The target is recombination endonuclease VII.

Target sequence: MTNVSRKKSSEVGDKDTKVCRLCGVEKPISEFYFRKDSGHYRSECKECLRKLSSFKKTGWTPEDYEEAYIKQDGKCAICGCKLNSSRYTRFAGDHDHRTGKLRGLLCTNCNTALGLFKDSIERLEMAKRYLIEHSSV

Starting binder sequence: MTKRELAKKIWEEFLKYGNISEEEIEDLMEEEIENFSEEEFELFLEVMEYLFNDIPSFMDVLYNQ

Structure prediction before any mutation:
């Protein structure tokens, strides 16, 4: 048995790096979550964990995303806007919660709007009628 | 911390700063996240996914669970 102590992960400085075990990319330590109970940084980078969570919950693979992005000409499927590079770097992958079917890529605003209307065609139709009735056009 | 309690905390930060990004929420909650149990950490990832990519599920967590 060796007496060599190992440096604990909690002793790693802010300028240190770690290789993400999911993407294999060497990243600044700030790209990893720290666990106080173990004293270690997690081996998966924040970006990979966000992607994994997104794909697990929605069923959008990276391949599905790329295909839809090209089909939609890089635009939101509802409003036609392009990505705002300063705040949002990708569209949300929308799916039908009832069937699990992938629908399309939406900007945050359109995705949120559908969710607030509970994906209800009836509610959206009534909202459309409301705006028409209270519009000068 | 329960899933609902976690969603409420995240929602408060999201509203306070005007639709902030995932990264900004992670920065604001860094100390809390570092102290999460494994169960809480999995809930955190799930709730964040709901907020940014599945609003109906997020609202269900917030108001119906």
């Amino acid at each position: 048995m060796t007496n060599v102590s190992r440096k604990k992960s909690s002793e790693v400085g802010d300028k240190d790096t770690k290789v993400c075990r999911l993407c294999g990319v060497e990243k600044p330590i700030s790209e990893f979550y720290f666990r106080k109970d173990s004293g270690h940084y997690r081996s998966e980078c924040k970006e990979c964990l966000r992607k994994l969570s997104s794909f697990k919950k929605t069923g959008w693979t990276p391949e599905d995303y790329e295909e839809a992005y090209i089909k939609q000409d890089g635009k939101c499927a509802i409003c036609g806007c392009k990505l705002n590079s300063s705040r949002y770097t990708r569209f949300a992958g929308d799916h039908d919660h009832r069937t699990g079917k992938l629908r399309g890529l939406l900007c945050t605003n359109c995705n949120t709007a559908l969710g607030l209307f509970k994906d209800s065609i009836e509610r959206l139709e009534m909202a459309k009628r409301y705006l028409i009735e209270h519009s000068s056009v | 911390m329960t899933k609902r309690e976690l969603a409420k905390k995240i929602w408060e930060e999201f509203l306070k700063y005007g639709n902030i990004s995932e990264e900004e929420i992670e920065d604001l909650m860094e100390e809390e996240i570092e102290n999460f149990s494994e169960e809480e950490f999995e809930l955190f990832l799930e709730v964040m996914e709901y907020l940014f990519n599945d609003i109906p599920s997020f609202m269900d967590v917030l108001y119906n669970q």

Every structure and outcome here is a computed prediction, and none is a laboratory measurement.

The first variant changes E to Y at position 34 and F to V at position 52. Binder E34 lies against target F34 and K36, sharing a backbone hydrogen bond with K36, while binder F52 grazes target A92 and N111. The pair is predicted to reduce affinity greatly. The variant has no reliable placement on the target, and neither change can be blamed alone.

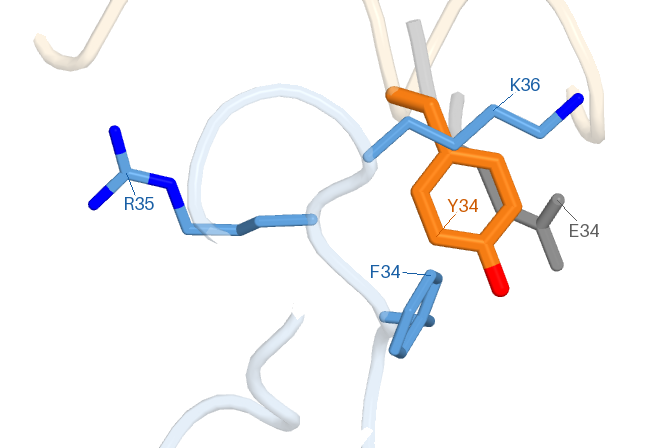
E to Y at position 34, overlaid on the earlier pose, with the old side chain gray, the new one orange and target F34, R35 and K36 blue. These views use one predicted model apiece and draw its polar contacts as dashes; some don't hold up in repeat predictions, and the text doesn't count them.

The next variant changes F to W at position 41, where the phenylalanine sits among target Y33, R42 and L49. This is thought to leave the binder far less able to bind. No convincing complex forms, perhaps because the larger indole does not fit between those side chains.

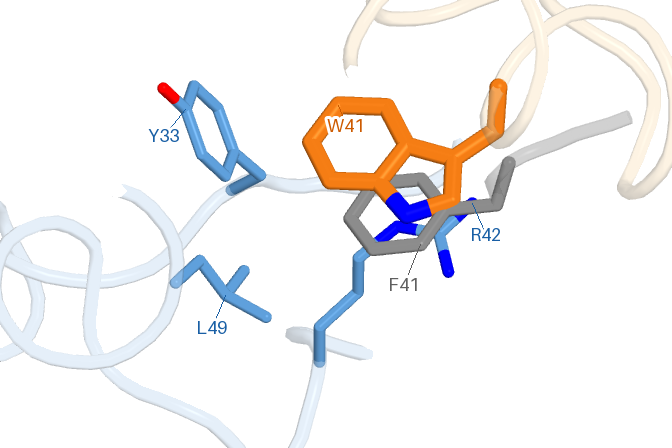
F to W at position 41, with target Y33, R42 and L49.

Four changes come together: E to I at position 31, I to V at 33, E to D at 34 and F to L at 44. Binder I33 and F44 rest on target Y33, E34 meets target F34 and K36, and E31 brushes that same lysine. Predicted binding is much looser than for the starting design. The placement becomes uncertain, possibly because two smaller side chains cover target Y33 less well.

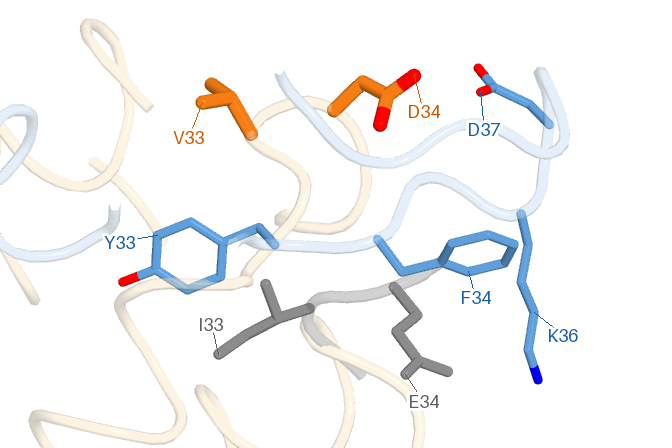
E to D at position 34 and I to V at 33, overlaid on the earlier pose, with target Y33, F34 and K36.

In the fourth helix, a variant changes I to M at position 55 and P to Y at 56. Both old residues touch target G115. Modelled affinity moves sharply upward, making this the best design so far. M55 spans target N111, T112 and G115, while Y56 reaches target H97, K118 and D119. Binder S57 gains a hydrogen bond to target H97, and binder E24 a salt bridge to target R87. The flexible methionine and broad ring probably cover this surface more fully.

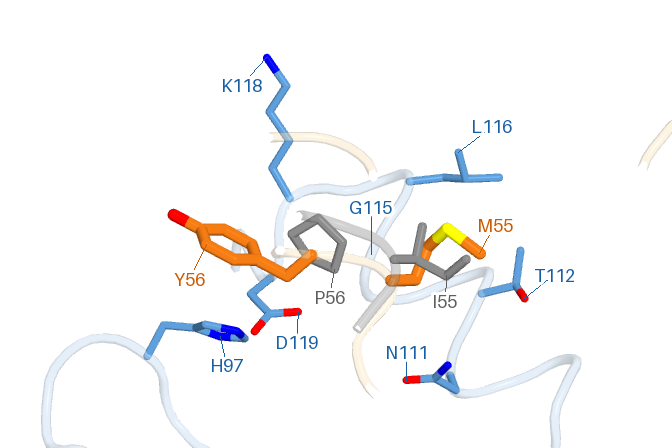
P to Y at position 56 and I to M at 55, with target H97, N111, T112, G115, K118 and D119.

Another variant changes N to G at position 19 and Y to P at 56. N19 makes a backbone hydrogen bond with target Y88, and Y56 contacts target H97, K118 and D119. Of the two designs, the better predicted binder is the best design so far, by a wide margin. The variant cannot be placed reliably. Losing the ring may be costly, and glycine may also loosen the loop.

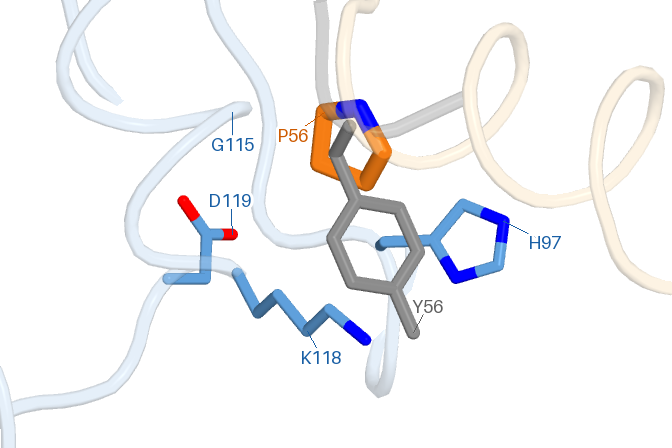
Y to P at position 56, with target H97, G115, K118 and D119.

Next is N to D at position 53, where the asparagine leans on target A92. The change is predicted to reduce affinity. D53 forms a salt bridge with target R90 and a hydrogen bond to the backbone of target G93, but binder E26 loses its salt bridge to target K46, and binder E49 its hydrogen bond to target S54. These losses, or the cost of stripping water from a carboxylate, may outweigh the gains.

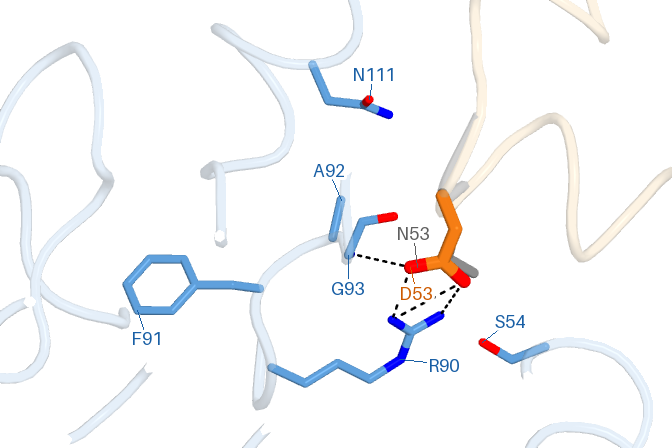
N to D at position 53, with target R90, A92 and G93.

The following variant changes N to M at position 19, M to Q at 48, E to A at 49 and F to H at 52. N19 bonds to target Y88, M48 has no lasting contact, E49 meets target S53, S54 and K57, and F52 grazes target A92 and N111. The binder is expected to be better able to bind, and all four changes carry forward. M19 keeps the backbone bond and adds packing against target N109 and T112. A49 still touches target S53 and K57, while Q48 and H52 contribute little contact. The added packing is one plausible cause.

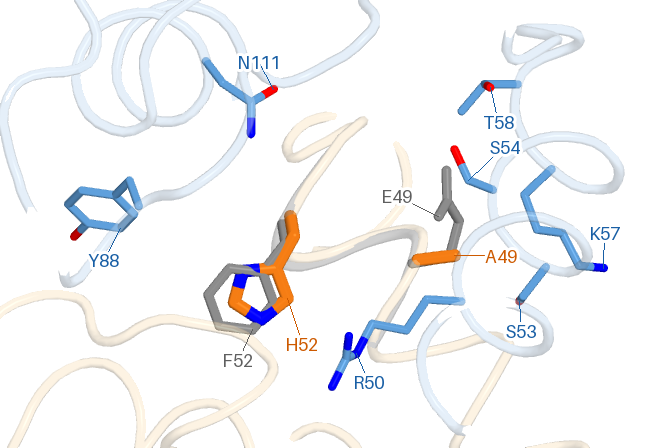
E to A at position 49 and F to H at 52, with target S53, S54, K57 and N111.

Another set changes Y to Q at position 17, E to W at 38, N to H at 53 and M to H at 55. Y17 has a backbone hydrogen bond with target R87, and E38 forms salt bridges with target R35 and R42. N53 bonds to target G93, and M55 covers target N111, T112 and G115. Computed binding is far looser than for the best design so far. No dependable complex emerges. Removing the acid between two arginines is a likely contributor.

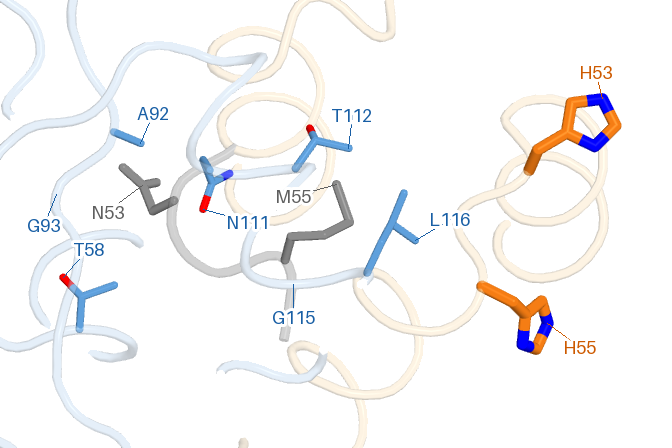
N to H at position 53 and M to H at 55, overlaid on the earlier pose, with target G93, N111, T112 and G115.

A variant restores four starting residues: M to N at position 19, H to F at 52, M to I at 55 and Y to P at 56. M19 touches target Y88, N109 and T112, H52 skims target A92 and N111, and M55 and Y56 cover the patch around target H97 and G115. Predicted affinity moves steeply downward. N19 gains hydrogen bonds and I55 keeps its packing partners, but binder positions 51 and 55 lose backbone bonds to target N111, and P56 misses target K118. Undoing the helpful pair at 55 and 56 probably accounts for part of the drop.

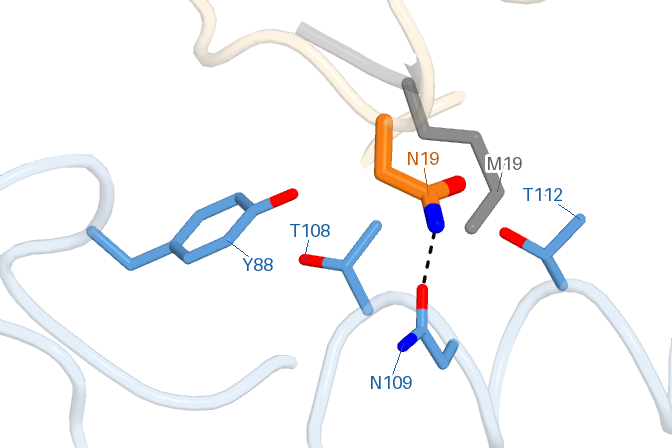
M to N at position 19, with target Y88, T108, N109 and T112.

Next comes I to W at position 33, where the isoleucine rests on target Y33. Of the two designs, the best design so far is much the better predicted binder. W33 touches both Y33 and F34 of the target, yet binder F14 and E23 lose their packing against target T108 and R50, respectively. The bulky ring may shift the binder.

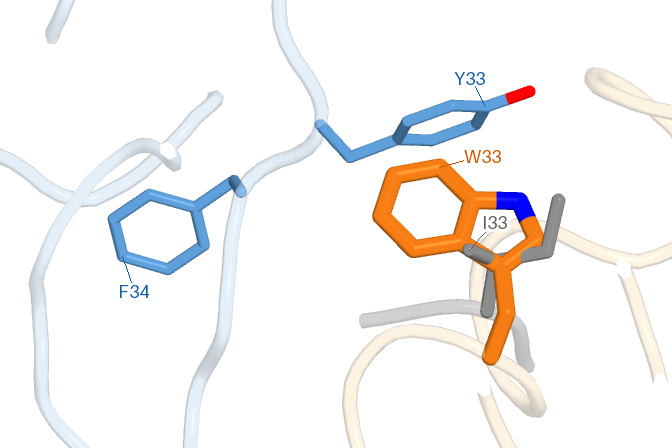
I to W at position 33, with target Y33 and F34.

In the first helix, a variant changes E to L at position 13, which has no lasting target contact. The change is predicted to be roughly neutral for affinity and is not kept. L13 also stays clear of the target, which probably explains the tolerance.

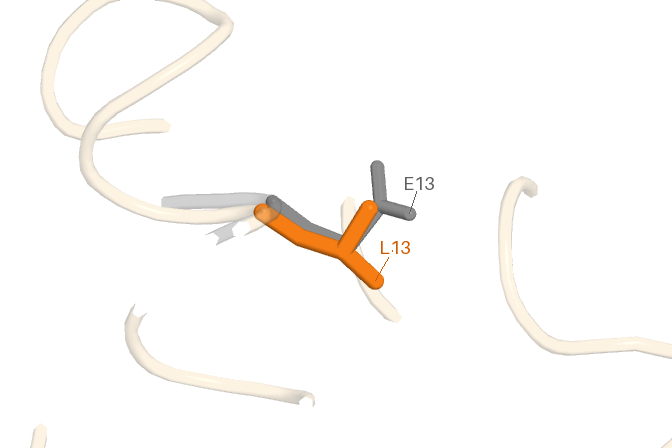
E to L at position 13, with no target residue close enough to show.

The next variant changes I to M at position 10 and H to F at 52. I10 lies outside the interface, and H52 skims target A92 and N111. The binder is expected to be better able to bind, so both changes are kept. M10 makes no stable contact, F52 remains marginal, and three backbone hydrogen bonds disappear elsewhere. The contacts do not explain this gain.

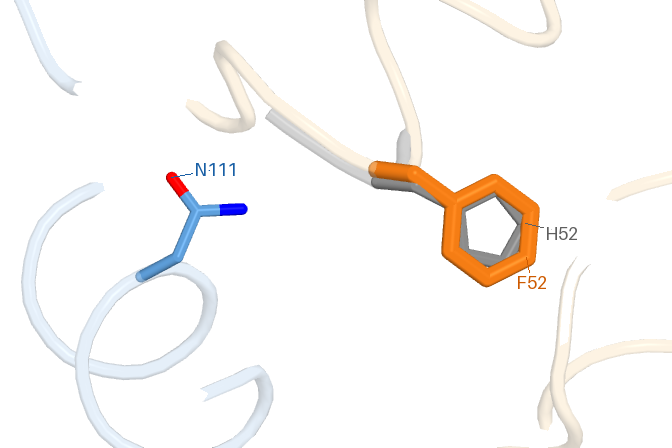
H to F at position 52, with target N111.

Another variant changes F to G at position 14, E to K at 30, E to W at 34 and E to D at 46. F14 touches target T108, E30 bonds to target S9, E34 meets target F34 and K36, and E46 forms a salt bridge with target K57. Predicted binding is much looser than for the best design so far. The binder has no clear placement. Both variants with an aromatic residue at position 34 fare badly, though neither isolates it, and glycine could also weaken the first helix.

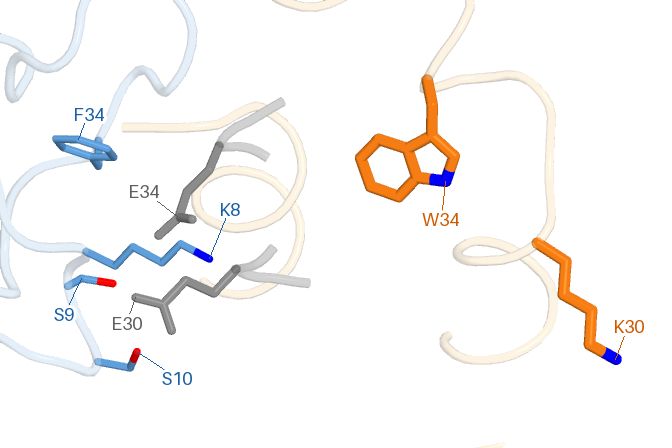
E to W at position 34 and E to K at 30, overlaid on the earlier pose, with target K8, S9, S10 and F34.

In the third helix, a variant changes V to L at position 47, where the valine makes no stable target contact. Modelled affinity moves upward, and the change carries forward. L47 makes none either, but binder E26 now packs against target K46, and binder L45 and M55 regain backbone bonds to target S53 and N111. Leucine may improve the binder's internal packing and so seat its helices better.

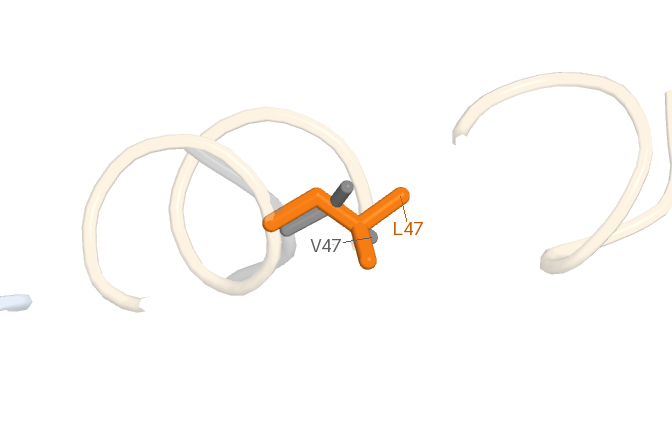
V to L at position 47, with no target residue close enough to show.

Next come A to E at position 49 and M to I at 55. A49 touches target S53 and K57, and M55 covers target N111, T112 and G115. The better predicted binder is the best design so far, by a large margin. E49 adds a hydrogen bond to target S54, but I55 loses target N111, and binder N53 loses its bond to target R90. Branched isoleucine may fit less well than methionine, although the glutamate could share responsibility.

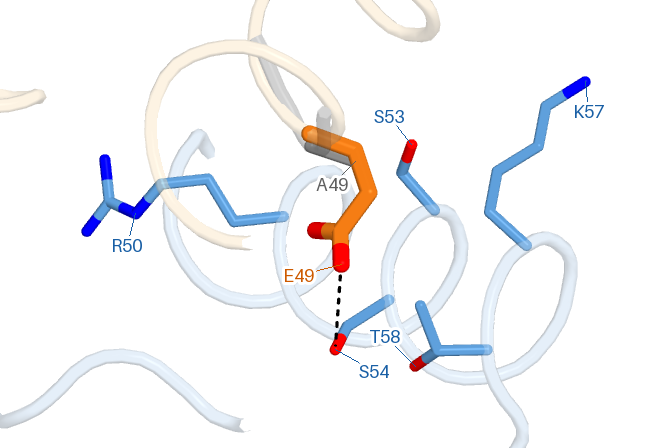
A to E at position 49, with target S53, S54 and K57.

A further variant changes D to T at position 54 and S to T at 57. Both old residues hydrogen-bond to target H97. The pair is predicted to reduce affinity greatly. No trustworthy placement results, suggesting that branched threonines cannot reproduce the polar arrangement around this histidine.

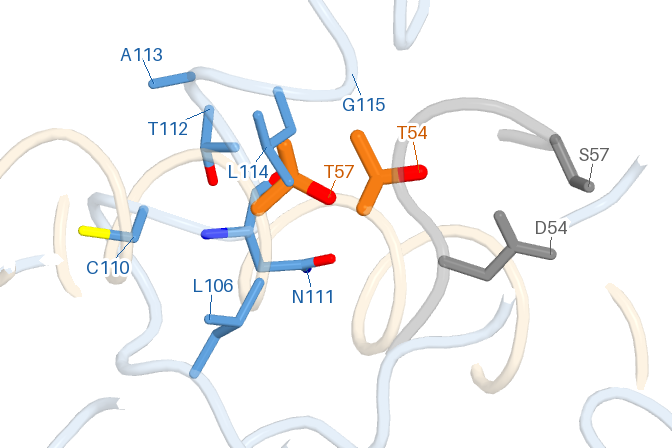
D to T at position 54 and S to T at 57, overlaid on the earlier pose, with target N111, T112 and G115.

The best design overall carries M10, M19, L47, Q48, A49, M55 and Y56 in place of the starting residues, and is predicted to bind far better than the start.

Final binder sequence: MTKRELAKKMWEEFLKYGMISEEEIEDLMEEEIENFSEEEFELFLELQAYLFNDMYSFMDVLYNQ

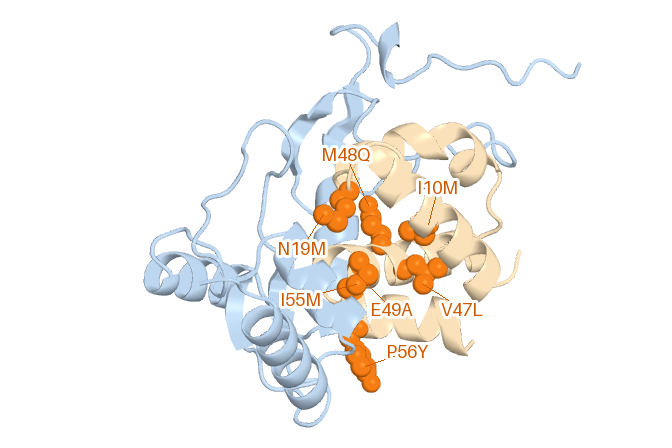
The final complex, with the target pale blue, the binder pale orange and the changed side chains as orange spheres.

The predictions favor a binder that meets this target's basic residues with acids: E22, E23, E24 and E26 near target R50, R87 and R90, E38 between target R35 and R42, and E46 beside target K57. Around target Y33 and L49 they favor the hydrophobic set I33, F41, F44 and L45, with binder E34 alongside. Flexible methionines at 19 and 55 suit the target helix from N109 to G115, while an aromatic Y56 and small polar D54 and S57 surround target H97. Leucine at 47 appears to help indirectly.

They disfavor tryptophan at binder positions 33 and 41, and aspartate at 53 despite its salt bridge. With less certainty, since the changes come in groups, they also disfavor replacing E34, putting threonines at 54 and 57, or returning to E49, I55 or P56.